The starting design was a 114-residue nanobody set against a largely helical patch of a microsporidian D-aminoacyl-tRNA deacylase. All structures and binding outcomes here were computed, and none was tested in the laboratory.

Target sequence: MKVVLQRVKAADVYHEKKSIATIKNGYVLLVGIGKNDTQITIEKMVTKILKYKLFENWKKNIVDKNFEILVLSQFTLFAKFNGNKPDFHDARSHEEAKEHFLQAIETFKSLYDEDKIKNGIFGVHLEIELVNDGPVTIIKEF

Starting nanobody: QVQLVESGGGLVQAGGSLRLSCAASGSIDSLDAMGWYRQAPGKQRELVAAIKLKGKEKYADSVKGRFTLSRDNAKNTVYLQMNSLKPEDTAVYYCNVFLDVRYWGQGTQVTVSS

This is the structural model for those sequences.
């Protein structure tokens, strides 16, 4: 599982120019699901993300701040280039990746306040508008 | 390793009460997410009641007003008080603690006779 975390002041997700999800302070979390990822992989990712101390000079986690998480599927994190065209063969299939994406959302909601967890639409073109706070961008593999 | 031991299950008549206990032992860190799930024969495991991070409680709609969570942090124990039991509450009840991953107990049988 490959994850890109951006700490944000605000974020909006649009599908066909309509806002479908909005957060204020918190994280935009881009989640790429790989072929070998399991529910255990998801649970490890969720607990780590919730524990990272990325606020108040690295002293407070997102739960301490009662901030929001916007979870987005991002299979392109598995891009490999053998030439100029990307290859995504290490990414999970579309149908299985959708199931794991929904499991990641449910897992966040089971541990944290479900009103603080927002998600995008799987498998569609999205436009993301955000204000990165810092900036702080973290790349993590699980 | 974390170990979870459920107790307090058994056979009870409809309208009766039971109190389930879940004692956690081993290396327990700062996450306070704990709860109860149940599984009836031929059905999927479902949430009954949970204490999430920061102590927010959630109950399944089918048990609201009848079941009450409590905990004793000094004993690392979670309780489920089950009142006004119905035959539909018959299931194996599993304790869950969410630390780095989910940890499950072995389950305790609750049988409610009509």

Residues are numbered sequentially along each chain, not by an antibody scheme. In the binder's CDR2, L53 rested on target V63 and L111, K52 hydrogen-bonded to the backbone of target K109, and K54, K56 and K58 formed salt bridges with target D64, D113 and E114, respectively. In CDR3, F98 lay against target E43, T107 and L111, while D100, V101 and R102 followed the target helix bearing E43, K44 and T47.

## L53I + K56E

The L53I + K56E mutant was predicted to underperform the starting design. I53 kept the leucine's contacts, but E56 replaced a salt bridge to target D113 with a like charge, and binder K54 lost its bridge to target D64. Repulsion was a plausible cause, although the swaps were not tested apart.

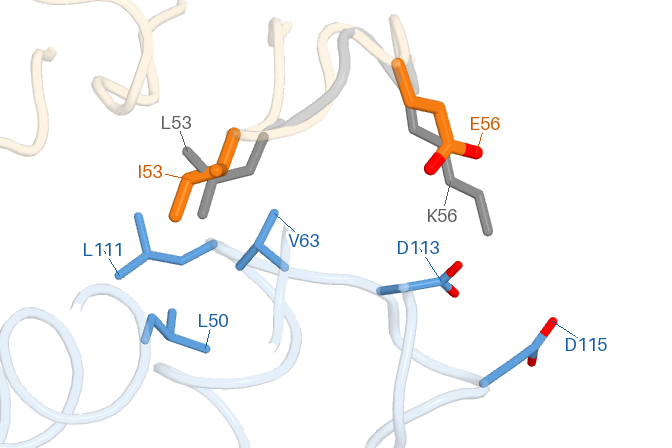
L53I + K56E near target V63, L111 and D113, with old side chains in gray, new ones in orange and target residues in blue. Dashes in these pictures mark polar contacts in a single prediction; a bond that most other predictions lack is treated as absent in the text.

## K56G + L99F

Computationally, the binder carrying K56G + L99F bound far less favorably than the starting design. Glycine removed the side chain that paired with target D113, and phenylalanine added bulk where L99 had only grazed target T47. The mutant could not be placed reliably, and neither swap could be singled out.

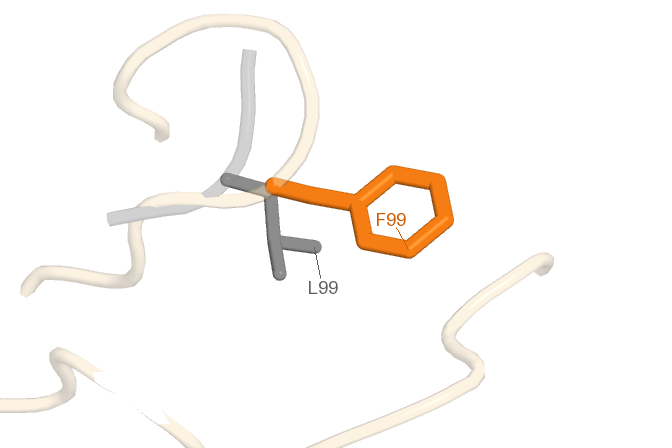
The L99F swap, with no target residue close enough to be drawn.

## K54G + V101I

In the K54G + V101I mutant, predicted recognition of the target improved over the start, making it the best design so far. I101 kept the contacts with target E43 and K44 and also reached I40, while binder L53 gained target L50. The salt bridges from binder K54 to target D64 and from binder R102 to target E43 disappeared. Added nonpolar packing may have outweighed those losses, but the credit belonged to the pair.

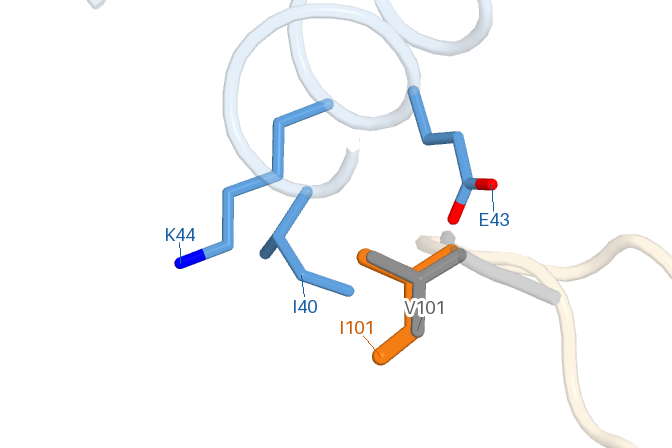
V101I beside target I40, E43 and K44.

## A33L

Next to the best design so far, the A33L mutant was predicted to bind far worse. A33, in CDR1, had just brushed target L111, and leucine left no dependable binding arrangement. There was probably little room for a larger side chain.

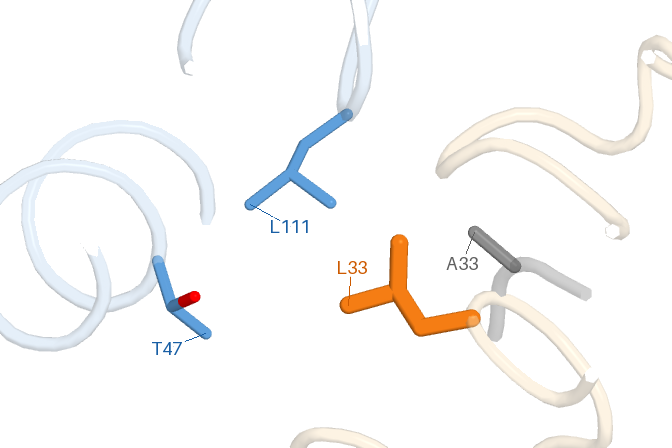
A33L near target T47 and L111.

## F98W

Carrying F98W, the binder improved in modeled binding, and the swap was kept alongside K54G + V101I. Tryptophan preserved the packing against target E43, T107 and L111 and added a hydrogen bond to T47. Its ring offers both a broad face and an NH donor, which seemed to suit this partly polar surface.

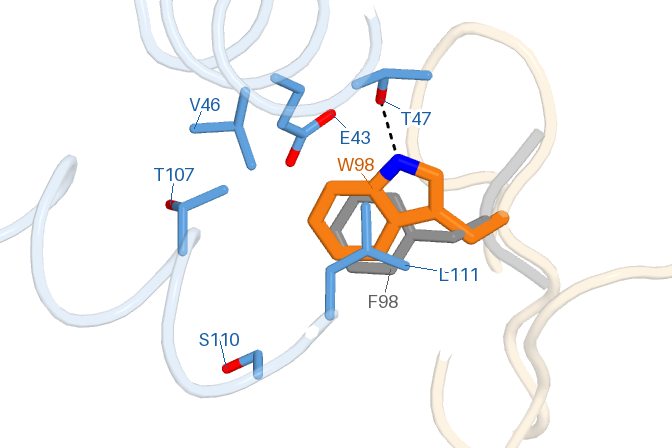
F98W among target E43, T47, T107 and L111.

## W98F + L99D

When modeled, W98F + L99D greatly underperformed the best design so far and gave no trustworthy placement. The reversion removed the donor to target T47, but phenylalanine had been tolerated before, which pointed to L99D. A charge may have been costly where leucine had skimmed target T47 and K51.

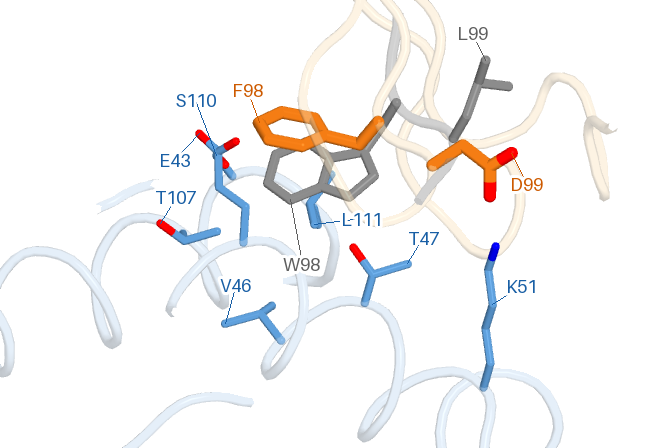
W98F + L99D near target E43, T47, K51 and L111.

## K52E

By computation, the K52E binder compared very unfavorably with the best design so far. K52 had hydrogen-bonded to the backbone of target K109 and Y112, whereas E52 made only glancing contacts, and binder K58 lost its bridge to target E114. Glutamate cannot donate to backbone carbonyls, and the acidic target loop probably repelled it.

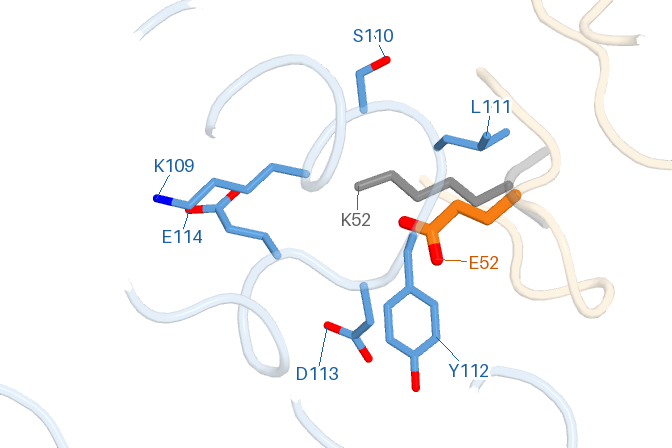
K52E beside the target stretch from K109 to E114.

## K52I + W98L

With K52I + W98L, predicted recognition was far poorer than in the best design so far. The swaps removed both the amine that bonded to the target backbone and the ring that covered target T107 and L111. No reliable complex emerged, and either loss might have been responsible.

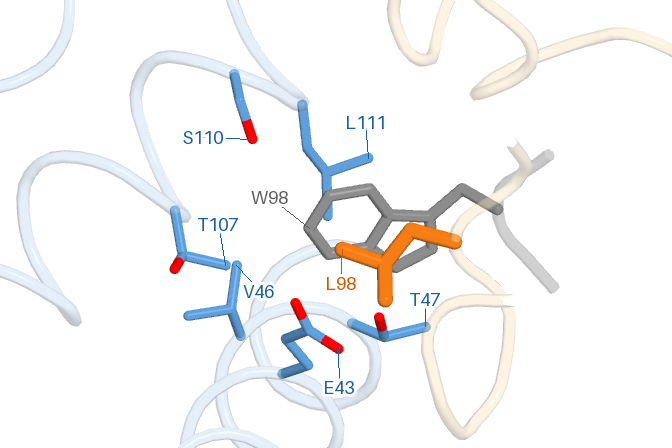
W98L among target E43, T47, T107 and L111.

## R102L

Against the best design so far, R102L was expected to bind worse. Its backbone hydrogen bond to target E43 survived, so the contacts did not explain the decline. Arginine may have supplied a longer-range attraction to that glutamate.

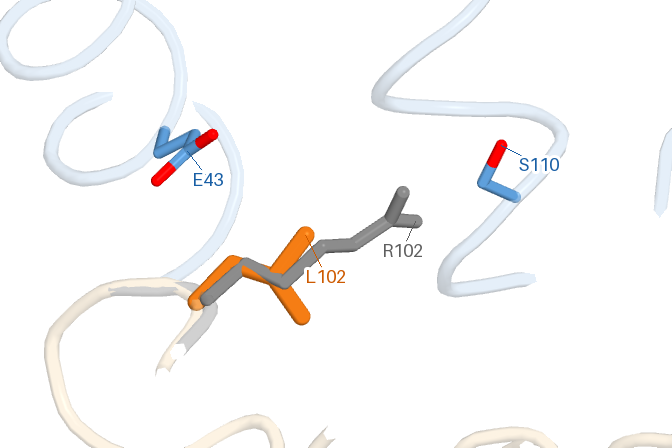
R102L near target E43 and S110.

## D100W

Carrying D100W, the binder was impaired in predicted binding relative to the best design so far. The backbone bond to target T47 remained, but binder W98 lost its own bond to T47, and binder I101 lost touch with target I40. The bulky ring apparently unsettled its neighbors.

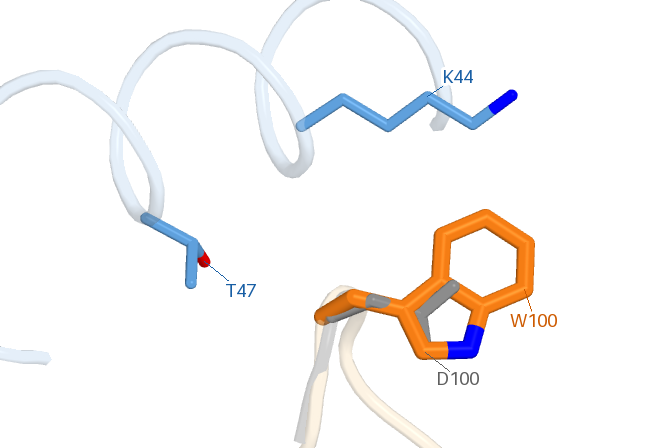
D100W beside target K44 and T47.

## K58E

The K58E mutant was predicted to perform like the best design so far and was not kept. A salt bridge with target E114 became a like-charge pairing at little apparent cost, suggesting that the bridge contributed little, as is common for charges exposed to water.

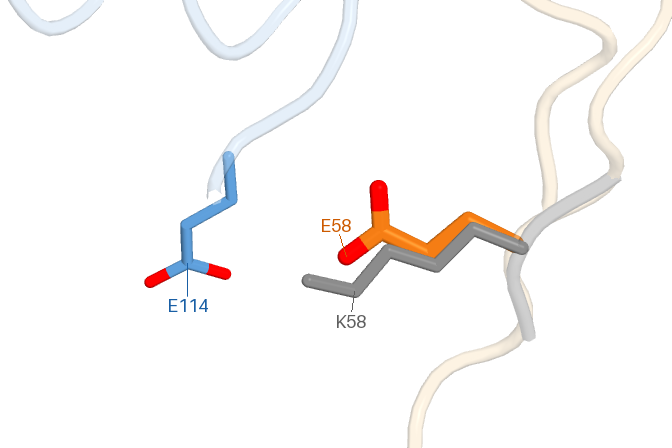
K58E near target E114.

## L53G

Computationally, the L53G binder bound much less favorably than the best design so far, with no convincing placement. L53 had nestled against target L50, V63 and L111 while bonding backbone to backbone with L111. Glycine removed the nonpolar side chain and may also have loosened the loop.

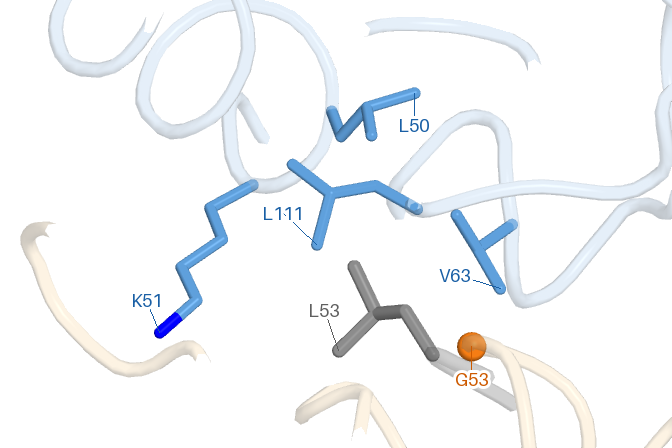
L53G facing target L50, V63 and L111.

## K56N

In the K56N mutant, modeled recognition about equaled that of the best design so far, and lysine stayed. Asparagine replaced the salt bridge to target D113 with a hydrogen bond, so a neutral polar partner appeared sufficient.

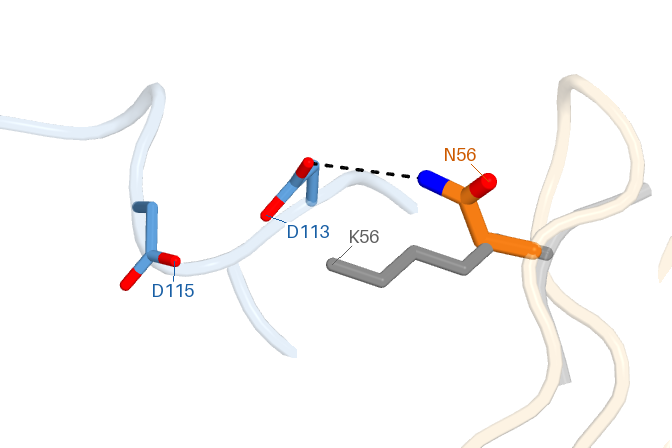
K56N near target D113 and D115.

## W98I

Next to the best design so far, W98I was predicted to bind far worse and could not be positioned with confidence. Isoleucine is nonpolar but has neither a flat ring nor a donor for target T47. Hydrophobicity alone seemed insufficient here.

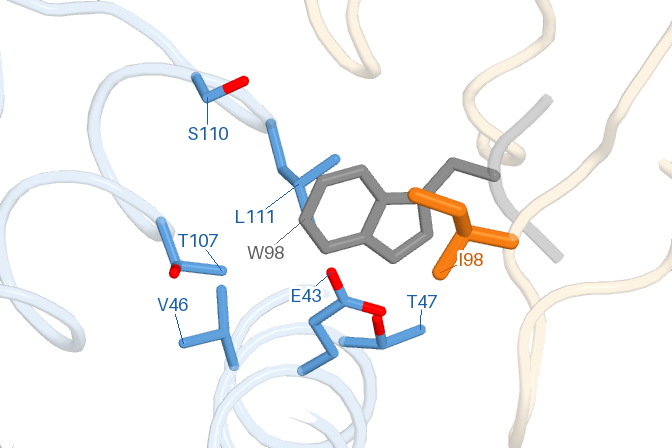
W98I among target E43, T47, T107 and L111.

## A33T

Carrying A33T, the binder fell far below the best design so far in computed binding. Threonine brushed target L111 just as alanine had, so the contacts offered no explanation. Together with A33L, the result suggested a need for a very small side chain.

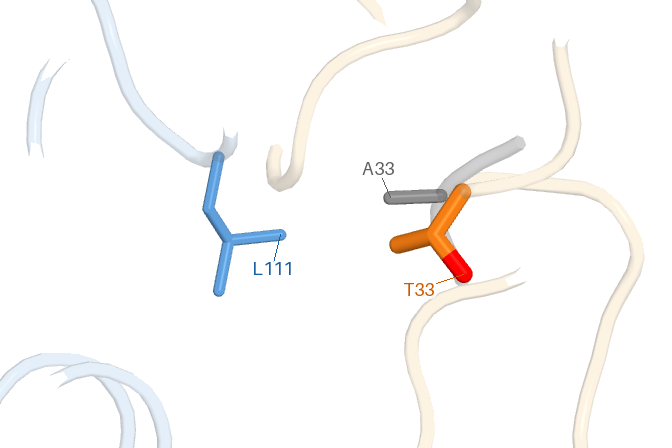
A33T beside target L111.

## L53K

When modeled, L53K heavily underperformed the best design so far and lacked a reliable fit. Lysine brought a charge to the nonpolar patch of target L50, V63 and L111, where shedding its water would probably be costly.

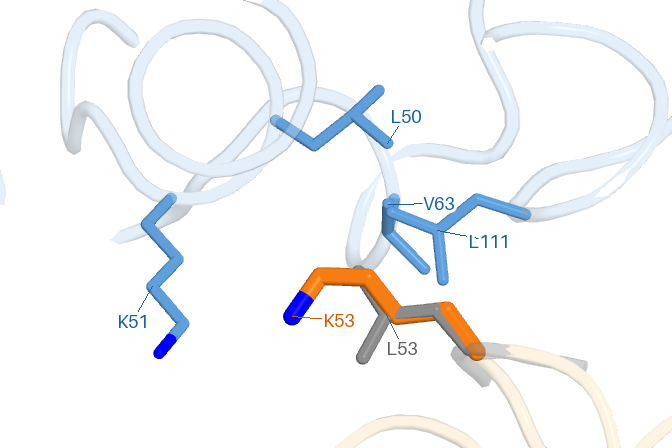
L53K near target L50, K51, V63 and L111.

## L53F

By computation, the L53F binder compared unfavorably with the best design so far. Phenylalanine kept the leucine's contacts and even reached target K51, so more contact did not ensure a better outcome. The decline was milder than with glycine or lysine, suggesting suitable chemistry but a less suitable shape.

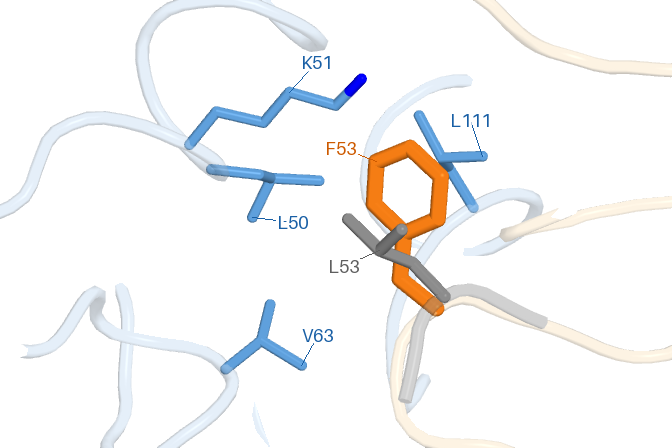
L53F against target L50, K51, V63 and L111.

## M34V

In the M34V mutant, predicted recognition improved over the best design so far, and the swap was kept. Neither side chain at this CDR1 position made lasting contact with the target. Binder K52 gained packing on target L111 while losing its bond to Y112, binder K56 added a bridge to target D115, and binder W98 reached target S110. The effect was presumably indirect, through the seating of the loops.

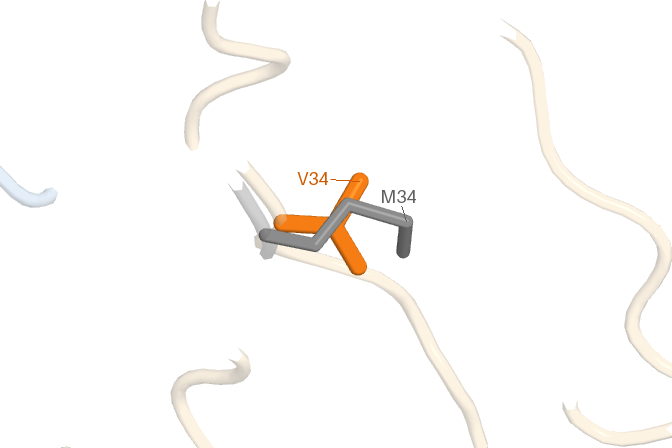
The M34V swap, with no target residue near enough to be shown.

## The resulting design

The best design overall carried M34V + K54G + F98W + V101I. It was predicted to bind far better than the start, with a confidently modeled interface.

Final nanobody: QVQLVESGGGLVQAGGSLRLSCAASGSIDSLDAVGWYRQAPGKQRELVAAIKLGGKEKYADSVKGRFTLSRDNAKNTVYLQMNSLKPEDTAVYYCNVWLDIRYWGQGTQVTVSS

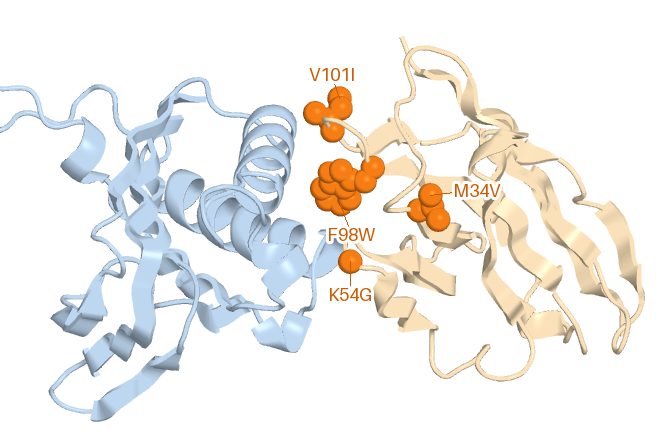
The whole final complex, with the target in pale blue, the binder in pale orange and side chains that differ from the start as orange spheres.

The predictions favored a binder built around L53 and W98, both meeting target L111. Position 53 did best with leucine on the patch that included target L50 and V63. Position 98 called for an aromatic ring, preferably tryptophan with its bond to target T47. In support, the models preferred lysine at 52 to bond to the target backbone, alanine at 33, valine at 34, aspartate at 100 and arginine at 102. Isoleucine at 101, reaching target I40, was favored together with glycine at 54.

Salt bridges seemed more negotiable, since the binder tolerated asparagine at 56 and glutamate at 58. The predictions argued against enlarging binder position 33, putting an acid at 52 or probably at 99, stripping, charging or enlarging 53, removing the ring at 98, and adding bulk at 100.